Student: The target is bacterial ferrous iron transport protein A. Which site matters for this nanobody binder?

Target: MVERIPLTDMKTGETGKVVEILAGRGVHNRLRALGLRDGVKVTKVSAAFARGPVVLQVYGAQTALGFGISHKIIVDVKR

Starting nanobody: QVQLVESGGGSVQAGGSLRLSCAASGKTSDILQLGWFRQAPGKEREGVAALLINFGITYYADSVKGRFTVSLDNAKNTVYLQMNSLKPEDTALYYCAALSVYYDSSGKIQSDNYWGQGTQVTVSA

Backbone model:
Amino acid sequence: MVERIPLTDMKTGETGKVVEILAGRGVHNRLRALGLRDGVKVTKVSAAFARGPVVLQVYGAQTALGFGISHKIIVDVKR
Amino acid sequence: QVQLVESGGGSVQAGGSLRLSCAASGKTSDILQLGWFRQAPGKEREGVAALLINFGITYYADSVKGRFTVSLDNAKNTVYLQMNSLKPEDTALYYCAALSVYYDSSGKIQSDNYWGQGTQVTVSA
Repeated sequence: MVERIPLTDMKTGETGKVVEILAGRGVHNRLRALGLRDGVKVTKVSAAFARGPVVLQVYGAQTALGFGISHKIIVDVKR
Repeated sequence: QVQLVESGGGSVQAGGSLRLSCAASGKTSDILQLGWFRQAPGKEREGVAALLINFGITYYADSVKGRFTVSLDNAKNTVYLQMNSLKPEDTALYYCAALSVYYDSSGKIQSDNYWGQGTQVTVSA
């Protein structure tokens, strides 16, 4: 079963496919530079304490995104 | 498999400073986040400051931003919390916390949380 959720609702170790980024052009461009765009697979490595940065794995590299941007990234996850 | 030992707590007057230390030992290579929580009497435990080790990113609770600084000494596996301009509202038991993330033998991501015993900080008016 596929669920469509914000990236911030992913569980640790879960992999999802980016389907939408609910943000303006500037944020889209910054995320593209990190390899985050429609169709890309991302794995959630960890949420930080409280609402701190989220750590992701994209193309074998780890990156950190603030909570504000992360909850605007929508992914499909198989559950 | 990770042990955390805090030190540096104590009593100070409002406006004063304290520096907390947390030495990590054991299997420290898997630690992704290292930081500080606090709990005042009758209140829930809250995050204060943390460091994402491999990213060099620090973040802070709004109530301490600009007054507290978290830092790491990699050689000693020790995280510090420099607390300046202390207020009576900062009075709490301060805990060091670590989040370890690793791949198990099946290749799955696992995570574990570790806590120190806490060190008391008391700020008098």

Tutor: The site combines strand residues, including V55, Q57 and Q62 to A64, with loop residues, mainly V45 to P53. Numbering is sequential along each chain. All structures and binding effects here are computed predictions, not laboratory measurements.

Student: The starting nanobody is the working design. What do F55W and Y59E in CDR2 do alongside V101T and Y103F in CDR3?

Tutor: The start has no reliable pose, so its contacts are unknown. This candidate ranks worse, and offers no dependable structure to explain why.

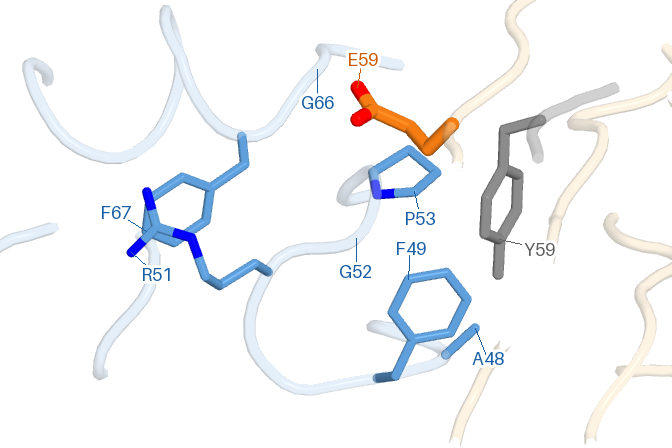
Y59E near target F49, R51 and P53, with the old side chain gray, the new one orange and target residues blue. These views use one predicted model apiece and draw its polar contacts as dashes; the text counts only contacts that most of the models share.

Student: What about F55L, Y59W, L99I and V101L?

Tutor: The modelled interaction gets weaker. Reshaping these largely hydrophobic side chains leaves the binder's placement uncertain.

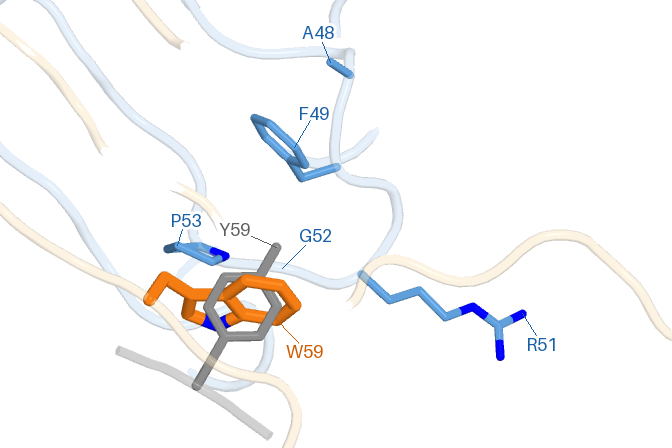
Y59W beside target F49, R51 and P53.

Student: And F55L with Y59I?

Tutor: Trading both CDR2 rings for aliphatic side chains is predicted to diminish binding, again without a settled pose.

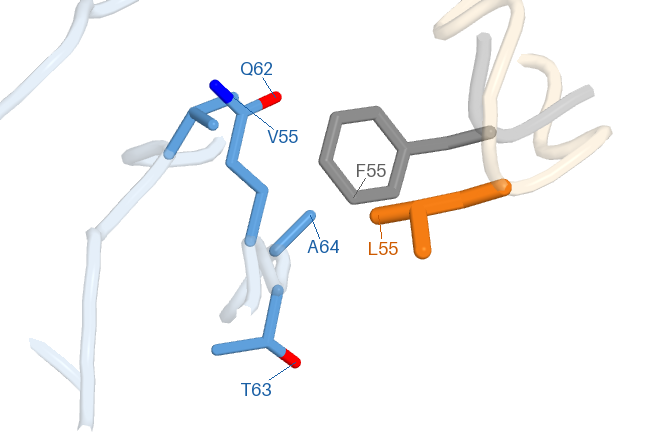
F55L with target V55 and Q62 to A64.

Student: How do A50N, F55D, V101T and S111D fare?

Tutor: This more polar set is a predicted loss. There are no trustworthy contacts to interpret.

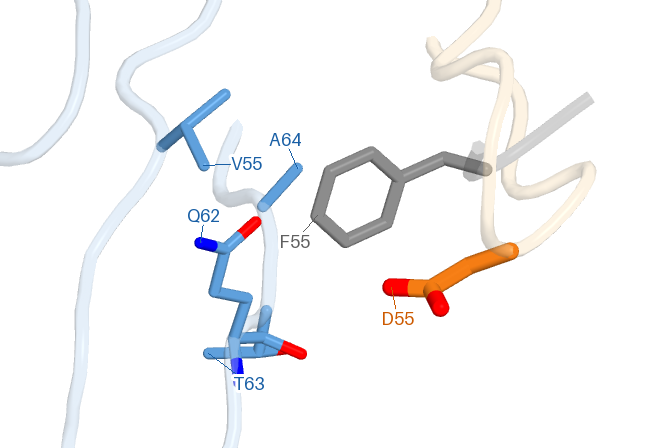
F55D with target V55 and Q62 to A64.

Student: And Q33M alone, in CDR1?

Tutor: It ranks worse. Methionine lacks glutamine's hydrogen-bonding amide, but the pose is too uncertain to establish a cause.

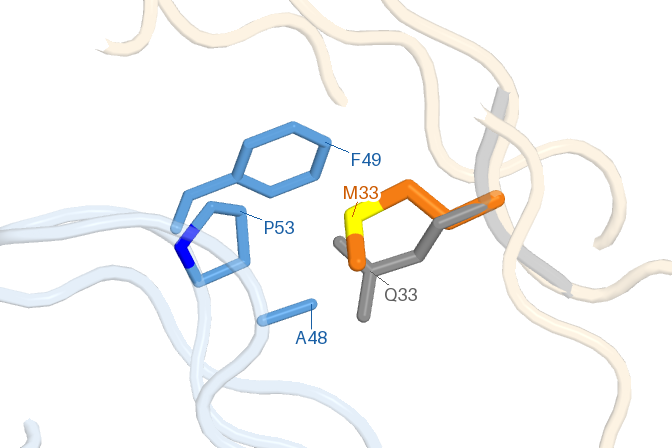
Q33M near target A48, F49 and P53, with the old binder laid onto the new pose.

Student: What does L99Q do in CDR3?

Tutor: It is predicted to boost binding, and this becomes the working design. A credible pose appears, with Q99 against target F49. Glutamine may suit this loop because it can both lie against a ring and hydrogen-bond to exposed backbone.

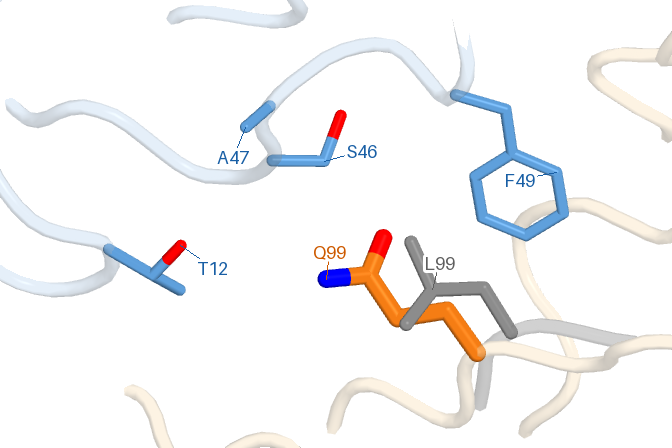
L99Q among target S46, A47 and F49.

Student: What about Q33E on that background?

Tutor: Binder Q33 hydrogen-bonds to the target's A47 backbone and touches its F49. The candidate is predicted to bind more weakly. E33 keeps the ring contact but loses the hydrogen bond, plausibly because glutamate cannot donate one. Binder Y59 also loses target A50.

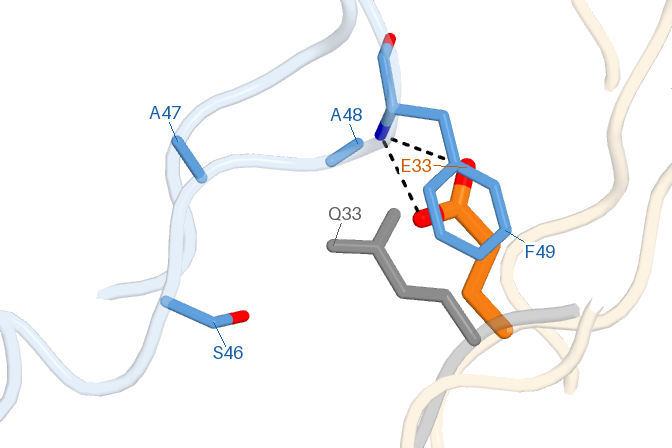
Q33E beside target S46 to F49.

Student: And F55K with Y59I?

Tutor: Binder F55 covers target V55 and Q62 to A64. Binder Y59 lies along the target loop between A48 and P53, hydrogen-bonding to its F49 backbone. The predicted loss is large, and the pose becomes unreliable. Losing broad aromatic surfaces may be responsible, though neither mutation is isolated.

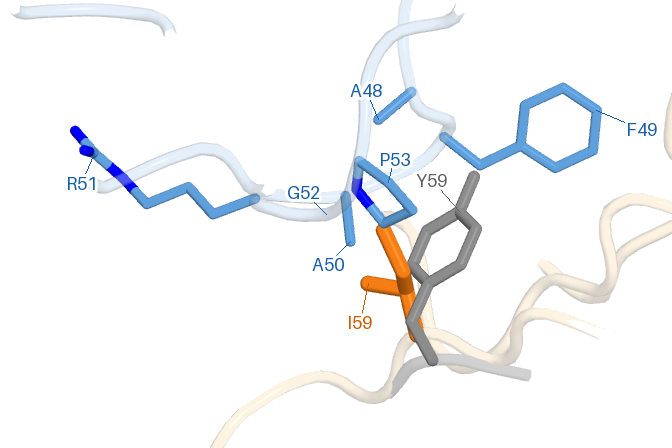
Y59I along target A48 to P53, with the variant laid onto the earlier design's pose.

Student: What happens with Y103H in CDR3?

Tutor: Y103 hydrogen-bonds to target Q57. The candidate ranks about the same and is not kept. Histidine only grazes that glutamine, and binder I109 loses target V45, suggesting that neither contact is essential.

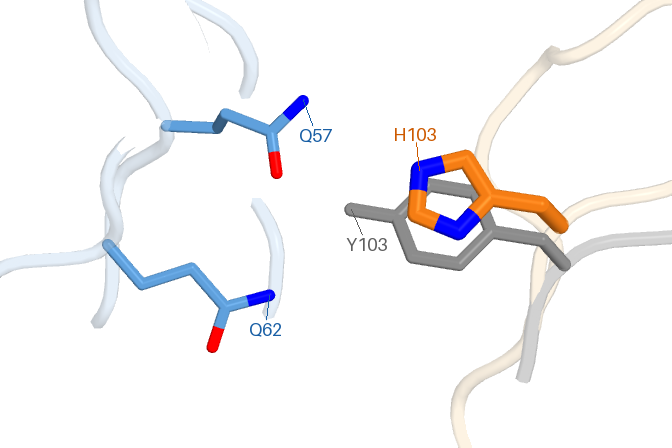
Y103H near target Q57 and Q62.

Student: And N54R in CDR2?

Tutor: N54 has no consistent target partner. Predicted binding is essentially unchanged, so the working design stays. Arginine just brushes target Q62, probably too lightly to matter.

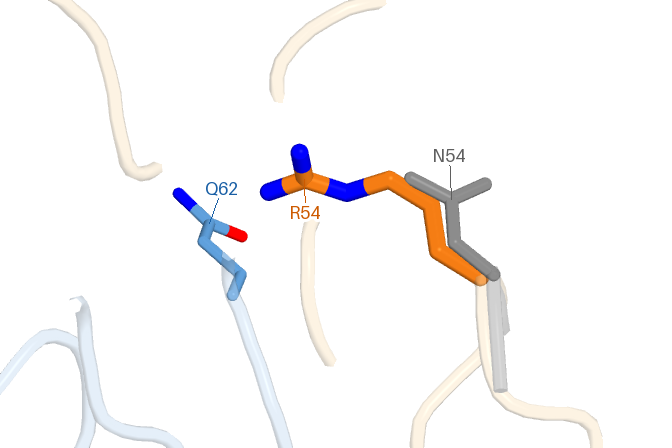
N54R near target Q62.

Student: How about I109S in CDR3?

Tutor: I109 rests against target G13 and V45. The ranking holds roughly level, and isoleucine stays. Serine hydrogen-bonds to both backbones and still touches that valine. Elsewhere, binder F37 gains target A50, while binder Q33 loses its backbone bond, so gains and losses may cancel.

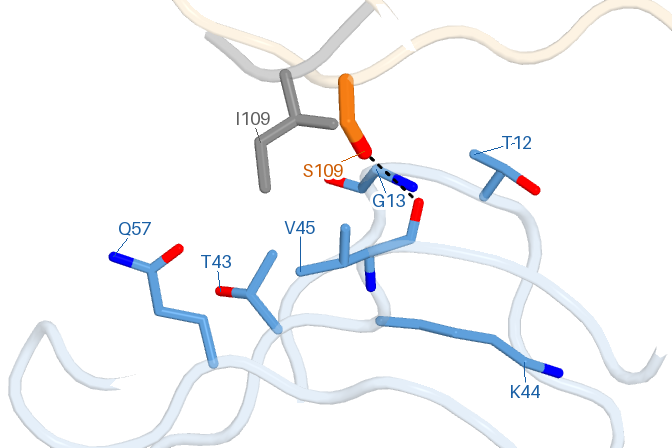
I109S among target G13, T43 and V45.

Student: What does G35Y do in CDR1?

Tutor: G35 only skims target F49. The modelled interaction gets much weaker, with no dependable pose. A bulky tyrosine probably fills space that the target's ring needs.

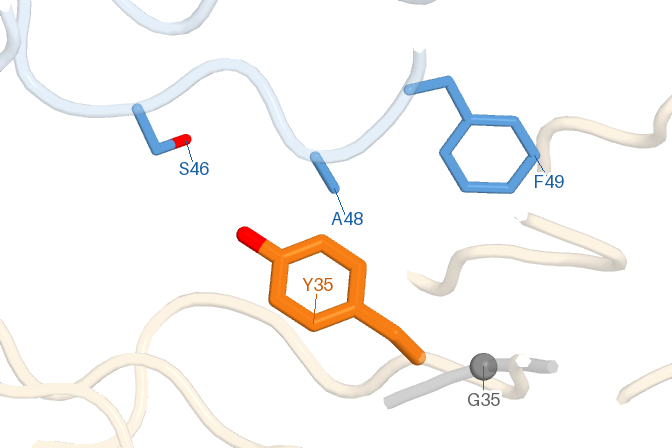
G35Y near target S46, A48 and F49.

Student: And F55Y with Q99A?

Tutor: Binder F55 sits on the strand patch around target V55, and Q99 meets target F49. This candidate ranks far worse and cannot be placed reliably. The added hydroxyl, the missing amide or both could be responsible.

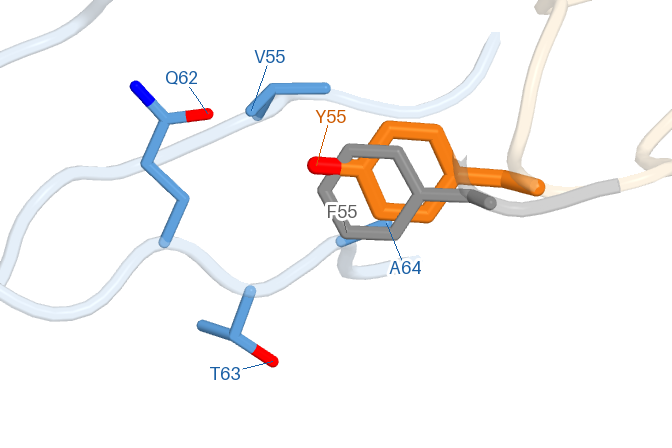
F55Y with target V55 and Q62 to A64.

Student: What about A97W, at the base of CDR3?

Tutor: A97 touches target F49. The candidate is predicted to bind more tightly and becomes the working design. Tryptophan keeps that contact, while binder Q33 and Q99 gain hydrogen bonds to target S46. The benefit may come from an adjusted fit, although binder Q33 and Y59 give up some loop contacts.

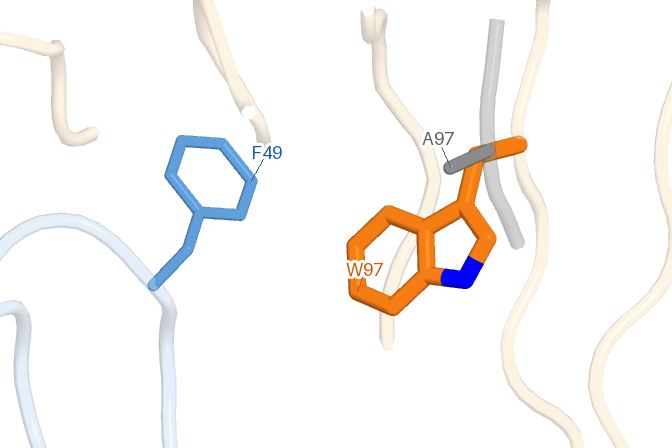
A97W beside target F49.

Student: How do F55V and Y103W fare?

Tutor: Binder F55 still covers the strand patch, and Y103 hydrogen-bonds to target Q57. The pair is predicted to diminish binding sharply, leaving no clear pose. Valine may be too short for the patch, or tryptophan may crowd its neighbours.

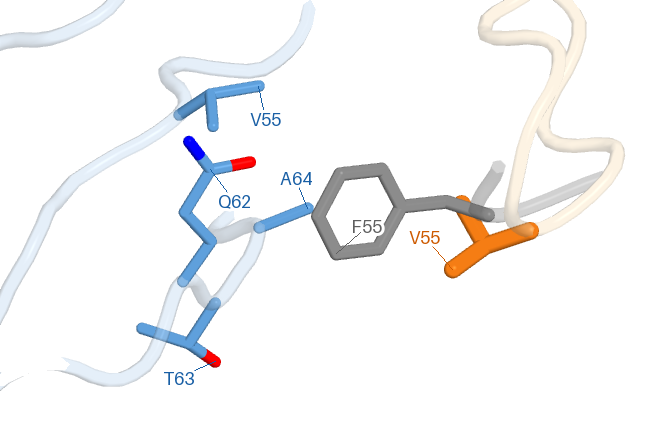
F55V near target V55 and Q62 to A64, with the variant laid onto the earlier design's pose.

Student: And L52F, N54R, F55W and Y103H together?

Tutor: Binder L52 touches target P53 and V55. Binder N54 has no regular partner, F55 covers the strand patch, and Y103 bonds to target Q57. The modelled interaction gets stronger, and all four carry forward.

Binder F52 keeps leucine's partners and adds target A48, while R54 hydrogen-bonds to target Q62. Binder W55 lies on target V55, T63 and A64, and H103 grazes target Q57 and Q62. Binder Y59 loses target G52, and W97 loses target F49. Larger rings may cover the surface better, but no single mutation can take the credit.

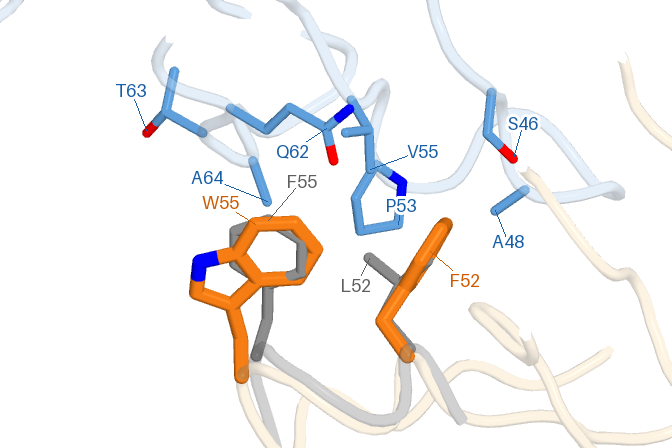
F55W and L52F with target A48, P53, V55 and Q62 to A64.

Student: What about W97A with N113I?

Tutor: Neither CDR3 residue now holds a steady contact. The pair is a predicted gain and enters the working design. The restored A97 meets target F49, and I113 lightly touches target A47 and F49. Binder L32 gains target V45 and S46, while binder Q33 trades its bond to target S46 for contact with F49. Binder F52 and Y59 lose target A48. The loop may settle differently in this background, but the mutations' effects cannot be separated.

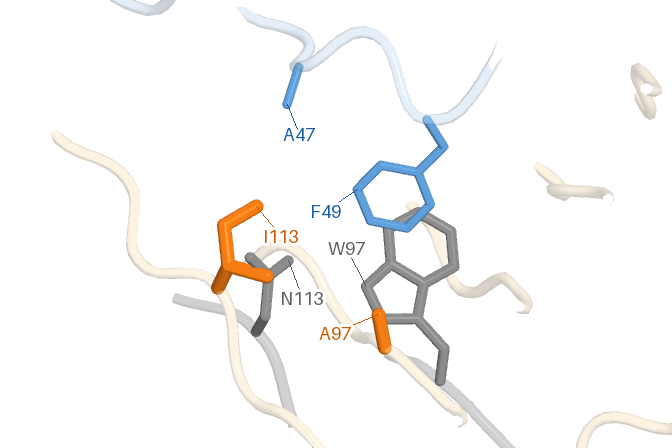
W97A and N113I near target A47 and F49.

Student: And L32G with S111T?

Tutor: L32, in CDR1, lies against target V45, S46 and V55, whereas S111 scarcely reaches target T12. The candidate is predicted to bind far more weakly, with its placement unresolved. Glycine removes a hydrophobic side chain and loosens the backbone, a plausible cause, though S111T may contribute.

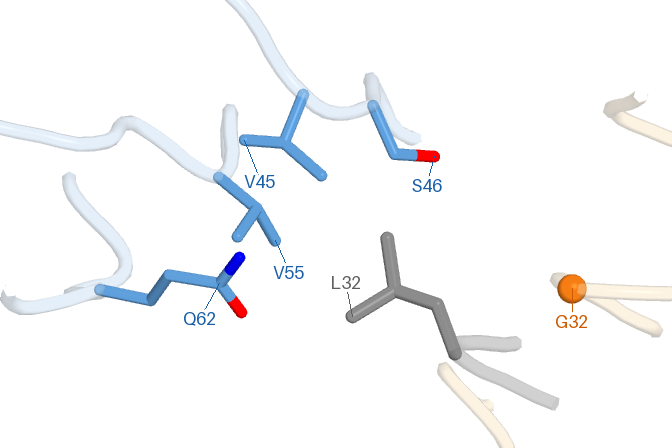
L32G among target V45, S46 and V55.

Student: What do the reversions W55F and Q99L do?

Tutor: Binder W55 covers the strand patch. Q99 hydrogen-bonds to the target's V45 and A47 backbones and touches its S46, A47 and F49. The candidate ranks far worse and has no reliable pose. Leucine cannot make those bonds, and earlier designs hold a pose with F55, so Q99L is the likelier cause, though it is not isolated here.

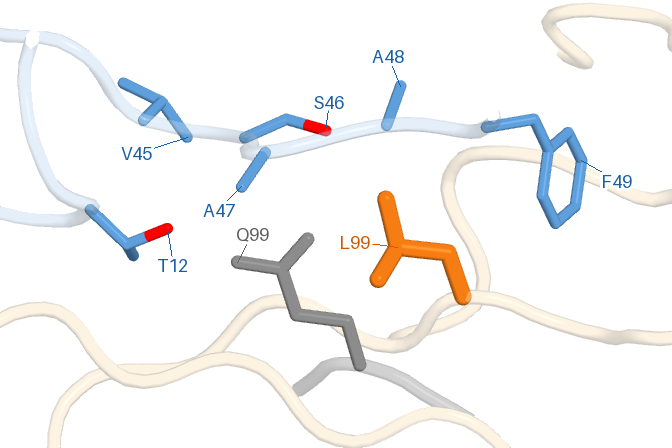
Q99L beside target V45 to F49.

Student: Which design is best overall?

Tutor: The one carrying L52F, N54R, F55W, L99Q, Y103H and N113I. It ranks far better than the start, and its interface is confidently predicted.

Final nanobody: QVQLVESGGGSVQAGGSLRLSCAASGKTSDILQLGWFRQAPGKEREGVAALFIRWGITYYADSVKGRFTVSLDNAKNTVYLQMNSLKPEDTALYYCAAQSVYHDSSGKIQSDIYWGQGTQVTVSA

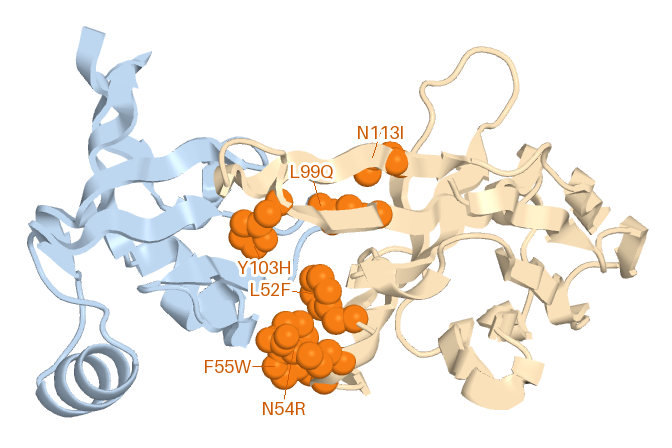
The final complex, with the target pale blue, the binder pale orange and side chains that differ from the start as orange spheres.

Student: So what does this target want from a binder?

Tutor: The predictions favor a pocket for target F49, lined by binder Q33, F37, A50, Y59, A97 and Q99, with G35 apparently leaving room. They favor glutamines at binder positions 33 and 99, whose amides hydrogen-bond to the target loop's backbone.

They also favor aromatic rings in CDR2, with F52 and Y59 against target P53 and W55 over the strand patch, although that evidence comes from combined mutations. Binder L32 and V101 add hydrophobic contact with target V45, while binder positions 54, 103 and 109 tolerate some change.

They disfavor bulk at binder position 35 and replacing either glutamine. Combinations that strip the side chain from position 32 or the rings from 55 and 59 are also best avoided.